The target is the transcription factor Pcc1 from Thermogladius.

Target sequence: MENKVELEVRGLDENITRSIVESLRPEIESLPEACRGELELKESTLRVVVSCTRIGLLRAVVNSIISTISMLMELKAVIEE

Starting minibinder sequence: SLLDELGPKGFVALARKYWKERKKKGKKKRKVEIKQVSENIVRFTIGDLEIIARVSIEDSELSPAEWQEDILNN

A model of the two together, with the target as the first chain:
Amino acid sequence: MENKVELEVRGLDENITRSIVESLRPEIESLPEACRGELELKESTLRVVVSCTRIGLLRAVVNSIISTISMLMELKAVIEE
Amino acid sequence: SLLDELGPKGFVALARKYWKERKKKGKKKRKVEIKQVSENIVRFTIGDLEIIARVSIEDSELSPAEWQEDILNN
């Protein structure tokens, strides 16, 4: 009955990985009641797990997570030019 | 580097300001490359970063391919 996505994020840079964690933590902590999430960083691998009772909510949460990461990677690319 | 000087929290704050200005100008989101690896595994590529998504959906109406369309359109 539960819909779930496990994201494994592999970063090459410790600072960008930590920035991703800091940006995602409030998103995970503020998930709608129908969703649950976990955020775990181990050995330079970031694992994000989200489960929701409705597929539409899960899609929205995952899209938000991907967008947040894309935002950070875009600024990183701009700064490193 | 500026990333090292700002630290992770400072970088997030700067990114949010940058993103806000970018949206104000009506620019599109940065392209996220999406590849179906297997029935339940999707890979997102954003620059040098890779995200492996393992998907478990109890309702078969939503396929992994619909994730590609959602990211680009929603």
């Amino acid at each position: 009955m539960e819909n779930k996505v496990e994201l494994e994020v592999r970063g090459l840079d410790e600072n960008i990985t930590r920035s991703i964690v800091e940006s995602l933590r409030p998103e995970i902590e503020s998930l709608p009641e129908a969703c649950r999430g976990e955020l775990e960083l181990k050995e330079s691998t970031l694992r994000v797990v989200v489960s929701c009772t409705r597929i539409g909510l899960l899609r929205a949460v995952v899209n938000s997570i991907i967008s947040t990461i894309s935002m950070l990677m875009e600024l990183k690319a701009v700064i490193e030019e | 580097s500026l990333l090292d000087e700002l630290g992770p929290k400072g970088f997030v704050a700067l990114a949010r300001k940058y993103w806000k200005e970018r949206k104000k100008k009506g620019k599109k989101k940065r392209k996220v490359e999406i590849k179906q690896v297997s029935e339940n595994i999707v890979r997102f590529t954003i620059g040098d970063l890779e995200i492996i998504a393992r998907v478990s959906i109890e309702d078969s109406e939503l396929s992994p391919a619909e994730w590609q369309e959602d990211i680009l359109n929603n």

Every structure and binding outcome here comes from prediction, and nothing has been measured.

Round 1 makes two substitutions in the binder's third strand, Glu50→Ala and Ile52→Ala, and the variant ranks about level with the starting design. Ala52 keeps the backbone hydrogen bond to target Glu8, while Ala50 loses the one to target Arg10 and only grazes Glu8. Trimming both side chains costs nothing overall, which suggests that neither is essential. The starting design remains the best design so far.

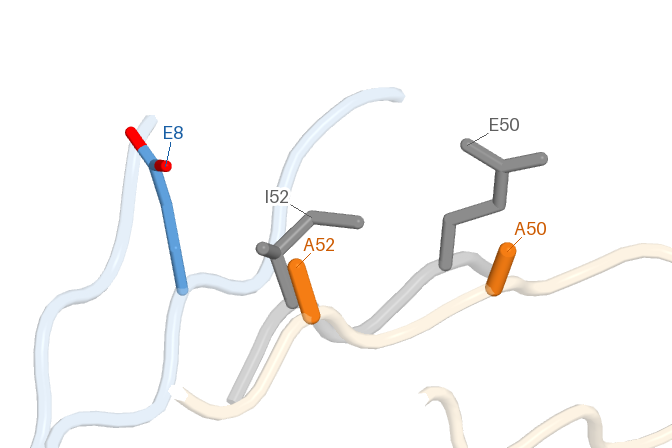
Glu50→Ala and Ile52→Ala beside target Glu8, with old side chains in gray, new ones in orange and the target's residues in blue. The close-ups each come from a single predicted structure, whose polar contacts are dashed; only those that persist from model to model count as bonds in the text.

Round 2 tries Leu49→Ala in the same strand, and it outperforms the starting design in silico. Leucine lies against target Val9 and Met73, whereas alanine keeps Met73 and meets Leu12 instead of Val9. Binder Leu3 also gains contact with target Ile16. The smaller side chain may let the strand settle more comfortably against this hydrophobic patch. Ala49 is carried forward.

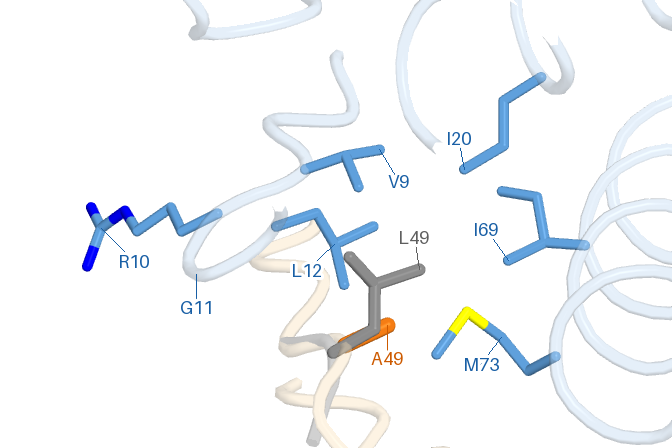
Leu49→Ala among target residues including Val9, Leu12 and Met73.

In round 3, Glu58→Asp shortens an acidic side chain in the loop after that strand. The variant ranks lower than the best design so far. The backbone hydrogen bond to target Asn3 survives, but contact shifts from target Glu2 to Met1, and binder Arg54 comes close to the similarly charged target Arg10. That repulsion, or aspartate's shorter reach, could be responsible. Glu58 stays.

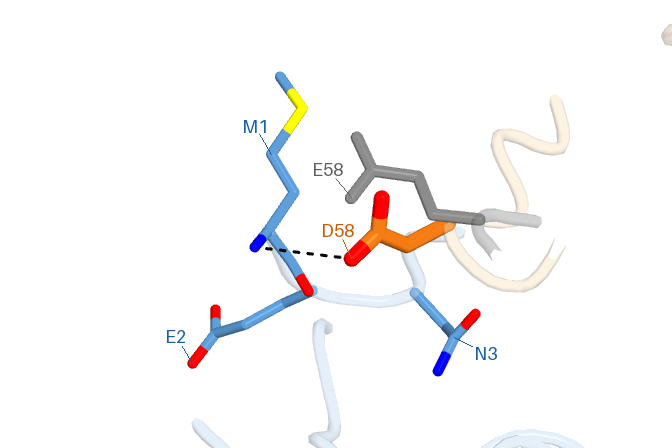
Glu58→Asp next to target Met1, Glu2 and Asn3.

Round 4 combines Ala15→Ile in the binder's second helix with Leu62→Tyr in a loop, and the pair comes out behind in the prediction. Ile15 adds target Leu72 to alanine's contacts with Met71 and Leu75. Tyr62 still touches target Ile55 and gains a hydrogen bond to Arg59. However, binder Phe11 loses its hold on target Ile16, Lys76 and Ile79. Crowding by the nearby Ile15 is plausible, though this round cannot separate the two substitutions. Neither is kept.

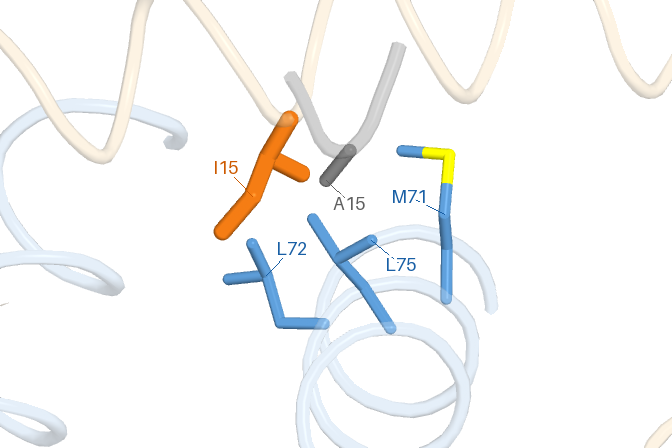
Ala15→Ile facing target Met71, Leu72 and Leu75.

Round 5 makes the single substitution Ala15→Leu, which ranks far worse than the best design so far. Like isoleucine, leucine reaches target Leu72 as well as Met71 and Leu75, and binder Phe11 again parts from target Ile16 and Lys76. Alanine probably suits this position because it lets the helix sit close to the target. A larger residue can gain a contact of its own while costing its neighbours theirs. Ala15 is retained.

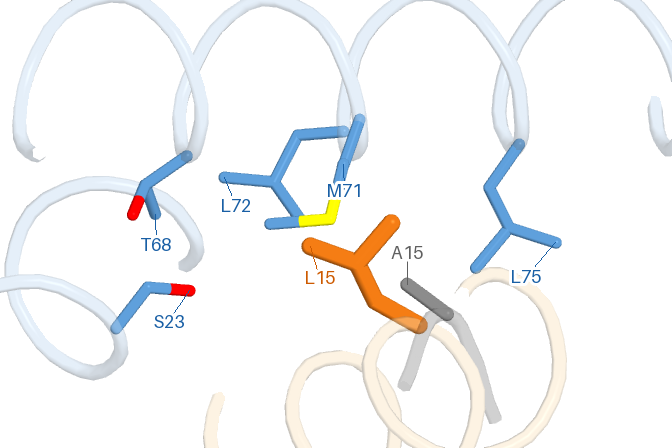
Ala15→Leu with target Ser23, Thr68, Met71, Leu72 and Leu75.

Round 6 introduces Phe11→Leu, one turn earlier in that helix, and the design underperforms in silico. The phenylalanine ring spans target Ile16, Leu72, Leu75, Lys76 and Ile79, a mostly hydrophobic surface formed by two helices. Leucine touches only target Ser19, and binder Leu3 loses target Asn15 and Ile16. The site appears to need the ring's size and shape as well as its hydrophobicity, so Phe11 stays.

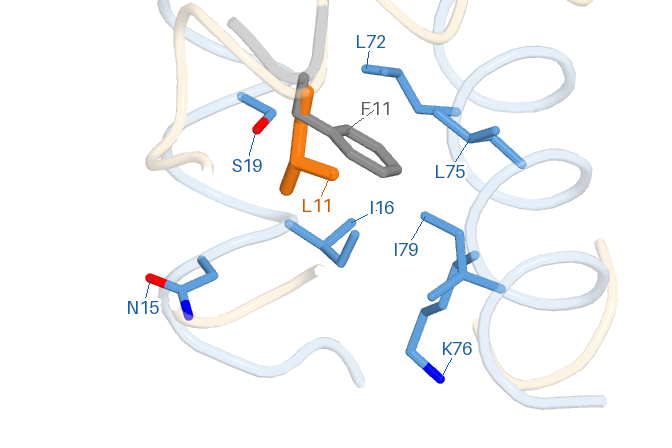
Phe11→Leu amid target residues including Ile16, Ser19, Leu72, Leu75 and Ile79.

With Glu50→Trp in the third strand, round 7 comes out far behind the best design so far. Tryptophan preserves the backbone pairing with target Arg10 and also rests against that residue. The contacts do not explain so large a drop. Since alanine is tolerated here in round 1, the bulky ring is a likelier cause than the missing negative charge. The substitution is dropped.

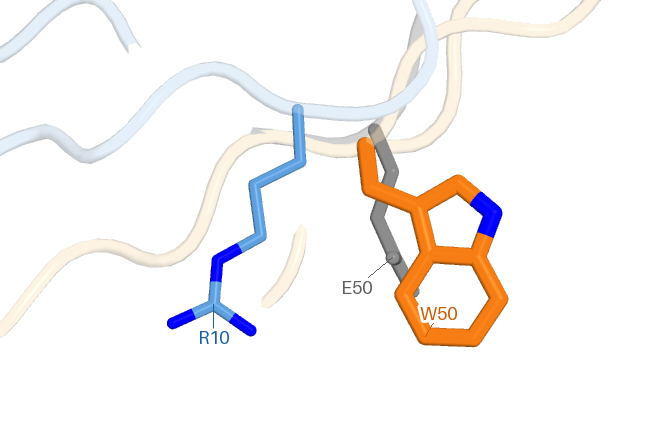
Glu50→Trp alongside target Arg10.

Round 8 changes the next strand residue, Ile51→Asn, and the variant ranks far lower. Isoleucine nestles among target Leu7, Val9, Ile66 and Ile69, where the target's strand meets a helix. With asparagine, the prediction cannot place the binder reliably, so no new contacts can be read. A polar amide is probably a poor fit among these hydrophobic side chains, which offer it no hydrogen bonds. Ile51 is kept.

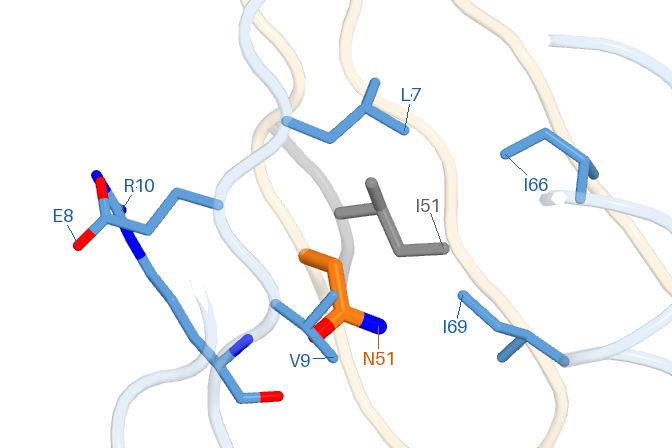
Ile51→Asn, with the variant laid onto the earlier design's pose, near target Leu7, Val9, Ile66 and Ile69.

Round 9 tests Ser56→Asn at the end of the same strand. It ranks worse than the best design so far. Both residues make the same backbone hydrogen bond with target Lys4, and nothing changes elsewhere, so the contacts give no reason. Asparagine's generally low preference for strands is one possibility. Ser56 remains.

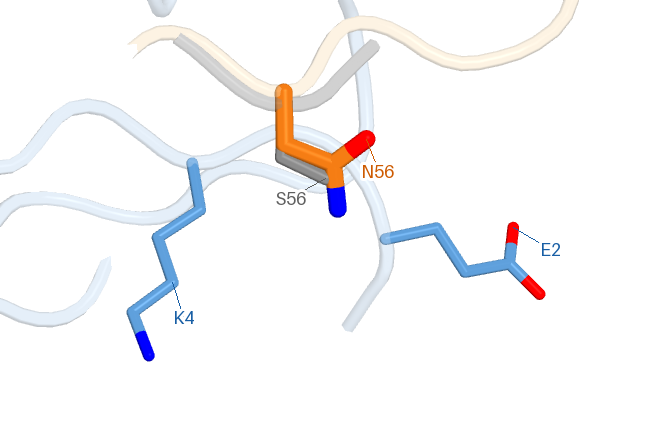
Ser56→Asn near target Glu2 and Lys4.

In round 10, the mid-strand substitution Ile52→Asn underperforms in silico. The backbone bond to target Glu8 holds, but isoleucine's contact with target Arg10 disappears, and binder Ile51 loses target Ile66. Alanine is accepted here in round 1, so the loss of isoleucine's bulk is unlikely to be the whole story. Asparagine may instead support the strand less well. The design keeps Ile52.

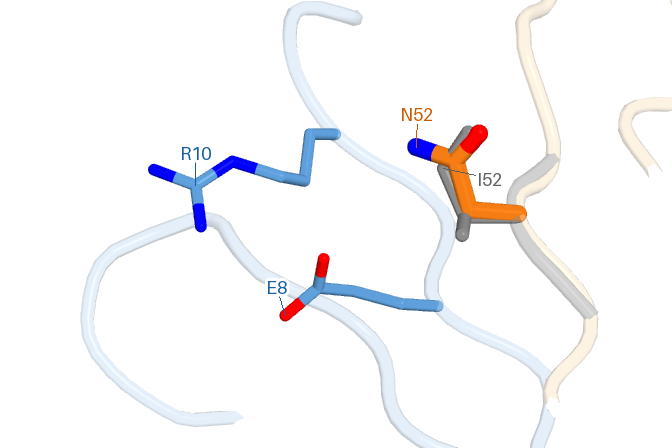
Ile52→Asn across from target Glu8 and Arg10.

Round 11 places Val12→Tyr in the second helix, and the prediction puts it behind the best design so far. Valine sits against target Ser19 and Ser23. Tyrosine keeps Ser23, gives up Ser19 and stretches to target Met71 and Leu72. As at binder position 15, a compact side chain seems to fit this closely apposed helix face better than one with more reach. Val12 stays.

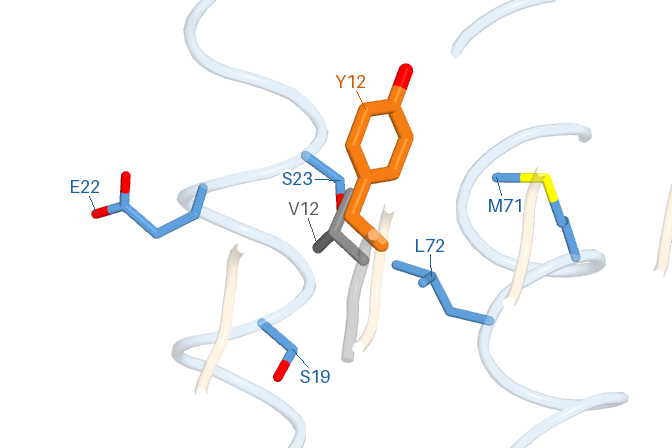
Val12→Tyr with target Ser19, Glu22, Ser23, Met71 and Leu72.

Round 12 tries Leu62→Phe in the loop before the third helix, and the ranking is essentially unchanged. Leucine touches target Ile55, while phenylalanine finds no lasting partner on the target. Elsewhere, binder Glu66 gains a salt bridge to target Arg59, and binder Trp67 loses target Val5. These shifts may cancel, or the loop contact may matter little. The substitution is not adopted.

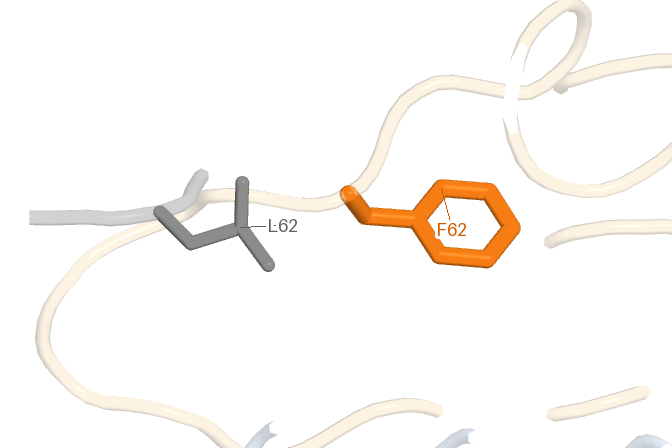
Leu62→Phe, with the old binder laid onto the new pose and no target residue close enough to draw.

Round 13 makes Phe44→Met in the binder's second strand, and it ranks on a par with the best design so far. Methionine takes over the ring's contact with target Ile66. Binder Arg30 gains contacts with target Asn63 and Ser70, while binder Ile51 loses target Ile66. A flexible hydrophobic chain appears able to stand in for the aromatic one, but with no advantage predicted, Phe44 is left in place.

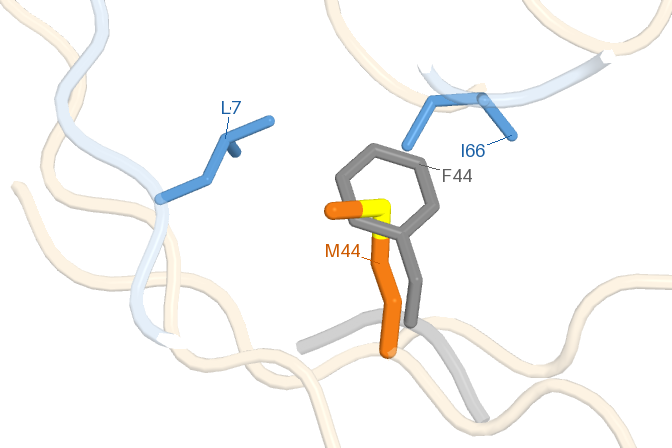
Phe44→Met beside target Leu7 and Ile66.

At the same position, round 14 tests Phe44→Asn, which ranks lower. Asparagine fails to maintain the contact with target Ile66 and makes no other steady one, and binder Asp48 moves near target Glu80, another negative charge. Read together with methionine, this suggests that position 44 needs hydrophobic character more than it needs a ring. The variant is set aside.

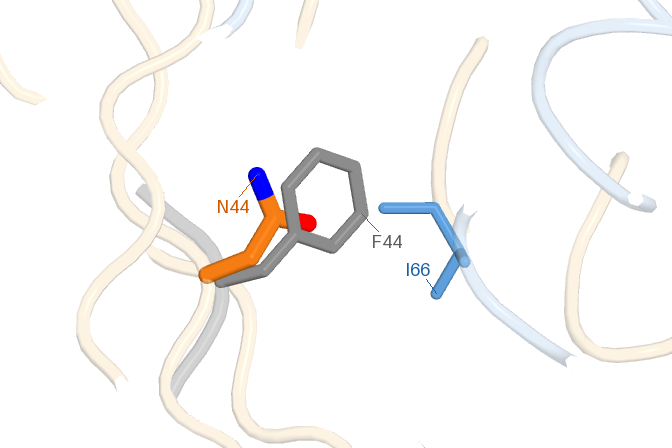
Phe44→Asn beside target Ile66.

Round 15 brings Asp70→Thr to the binder's third helix, and the design comes out behind in the prediction. Aspartate forms a salt bridge with target Arg59. Threonine still touches that arginine and hydrogen bonds to it, but cannot offset its positive charge. The lost charge pairing is the likely cost, although binder Asp48 also approaches target Glu80 again. Asp70 is retained.

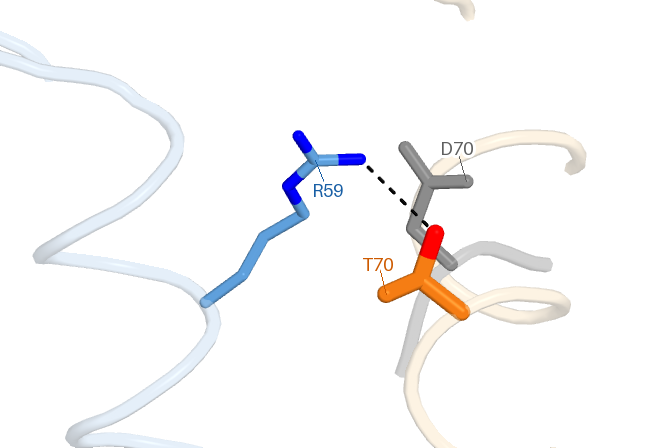
Asp70→Thr facing target Arg59.

Round 16 returns to the third strand with Glu50→Tyr, which underperforms the best design so far in silico by a wide margin. Tyrosine keeps the backbone bond to target Arg10 and leans against that residue, much as tryptophan does, while binder Ile51 loses target Ile66. The two aromatic variants suggest that large rings are poorly tolerated here, though the contacts leave the cause unclear. Glu50 stays.

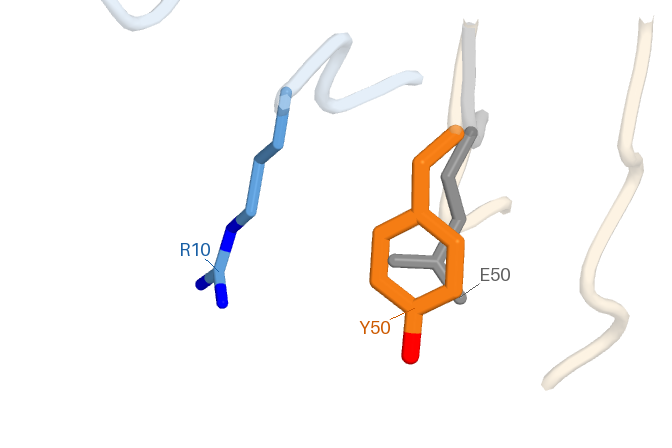
Glu50→Tyr alongside target Arg10.

In round 17, Gln68→Phe in the third helix ranks higher than the best design so far. Glutamine has no persistent contact with the target, whereas phenylalanine reaches target Leu7 and Val62. The surroundings adjust: binder Ile46 picks up target Ile66, binder Ile51 loses target Val9 and Ile66, and binder Val55 loses target Val5. Covering hydrophobic surface from a previously idle position seems to outweigh those losses. Phe68 is carried forward with Ala49.

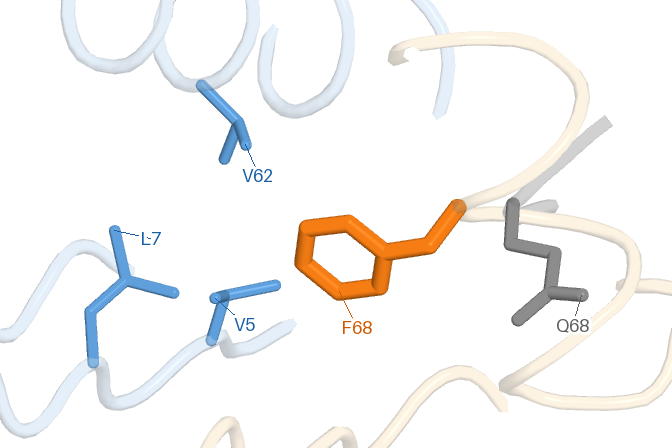
Gln68→Phe with target Val5, Leu7 and Val62.

Round 18 pairs Phe44→Leu in the second strand with Arg54→His in the third, and the variant comes out ahead in the prediction. Leu44 only brushes target Ile66, and His54 keeps the backbone bond to target Glu6. Binder Arg30 gains hydrogen bonds to target Asn63 and Ser67 and a contact with Ser70, while binder Ile46 loses target Ile66 and binder Phe68 loses target Leu7. Leucine keeps position 44 hydrophobic, and histidine may reduce the positive charge near target Arg10, but neither can be credited alone. Both are kept.

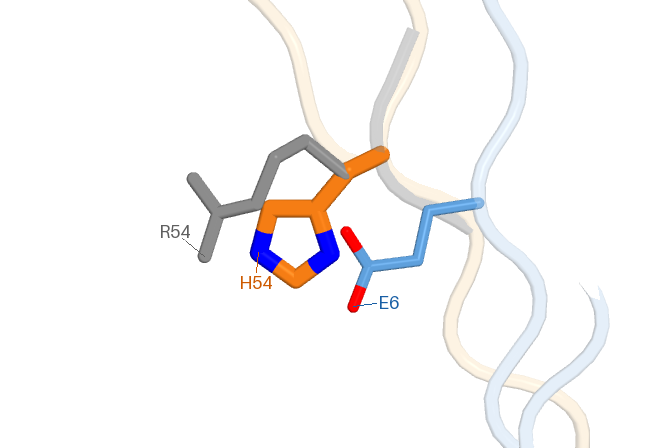
Arg54→His across from target Glu6.

Round 19 makes Ile57→Leu in the loop just past the third strand, and it ranks better than the best design so far. Either side chain rests against target Ile55, and the only new contact is between binder Glu58 and target Glu2. That explains little, although leucine's different branching may let the loop lie more easily. Leu57 is adopted.

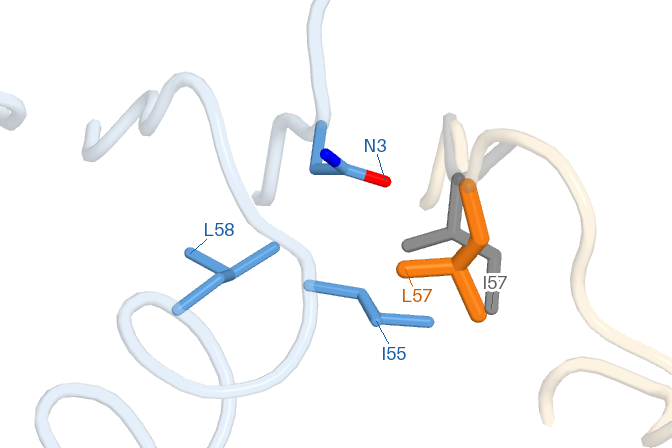
Ile57→Leu near target Asn3, Ile55 and Leu58.

The best design overall carries Phe44→Leu, Leu49→Ala, Arg54→His, Ile57→Leu and Gln68→Phe. It ranks far better than the starting design, and its interface is predicted with confidence.

Final sequence: SLLDELGPKGFVALARKYWKERKKKGKKKRKVEIKQVSENIVRLTIGDAEIIAHVSLEDSELSPAEWFEDILNN

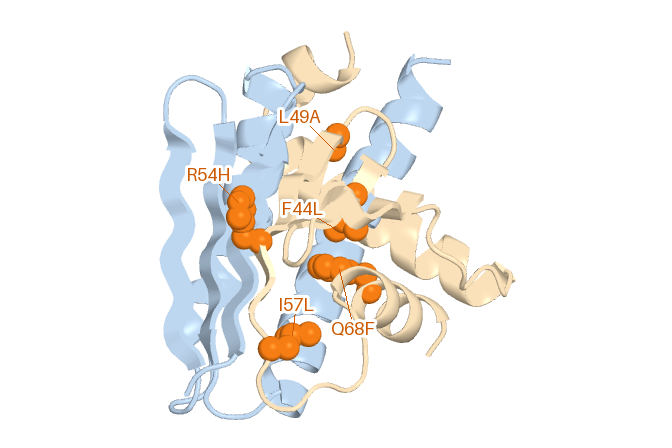
The whole final complex, with the target in pale blue, the binder in pale orange and the side chains that differ from the start as orange spheres.

Against Pcc1, the predictions favor a binder that pairs a strand with the target's backbone at Lys4, Glu6, Glu8 and Arg10 and covers the adjoining hydrophobic surfaces. Along that binder strand, they favor a small alanine at 49 and a hydrophobic isoleucine at 51, facing target Leu7, Val9 and Ile69. They disfavor large aromatic rings at binder position 50 and asparagine at 51, 52 or 56.

On the binder's second helix, the preferred pattern is a large Phe11 set among target Ile16, Leu72, Leu75 and Ile79, with compact Val12 and Ala15 beside it. Added bulk at those two small positions ranks worse even when it reaches more of the target. On the third helix, Trp67, which is never varied, lies against target Val5, Leu58 and Val62, and the predictions favor a phenylalanine at 68 against target Val62 and a negative charge at 70 opposite target Arg59.

Elsewhere in the binder, they favor a hydrophobic residue over asparagine at 44, leucine over isoleucine at 57, and glutamate over aspartate at 58. Extra bulk improves predicted binding where an unused position faces hydrophobic target surface, and is best avoided where a small side chain already fits.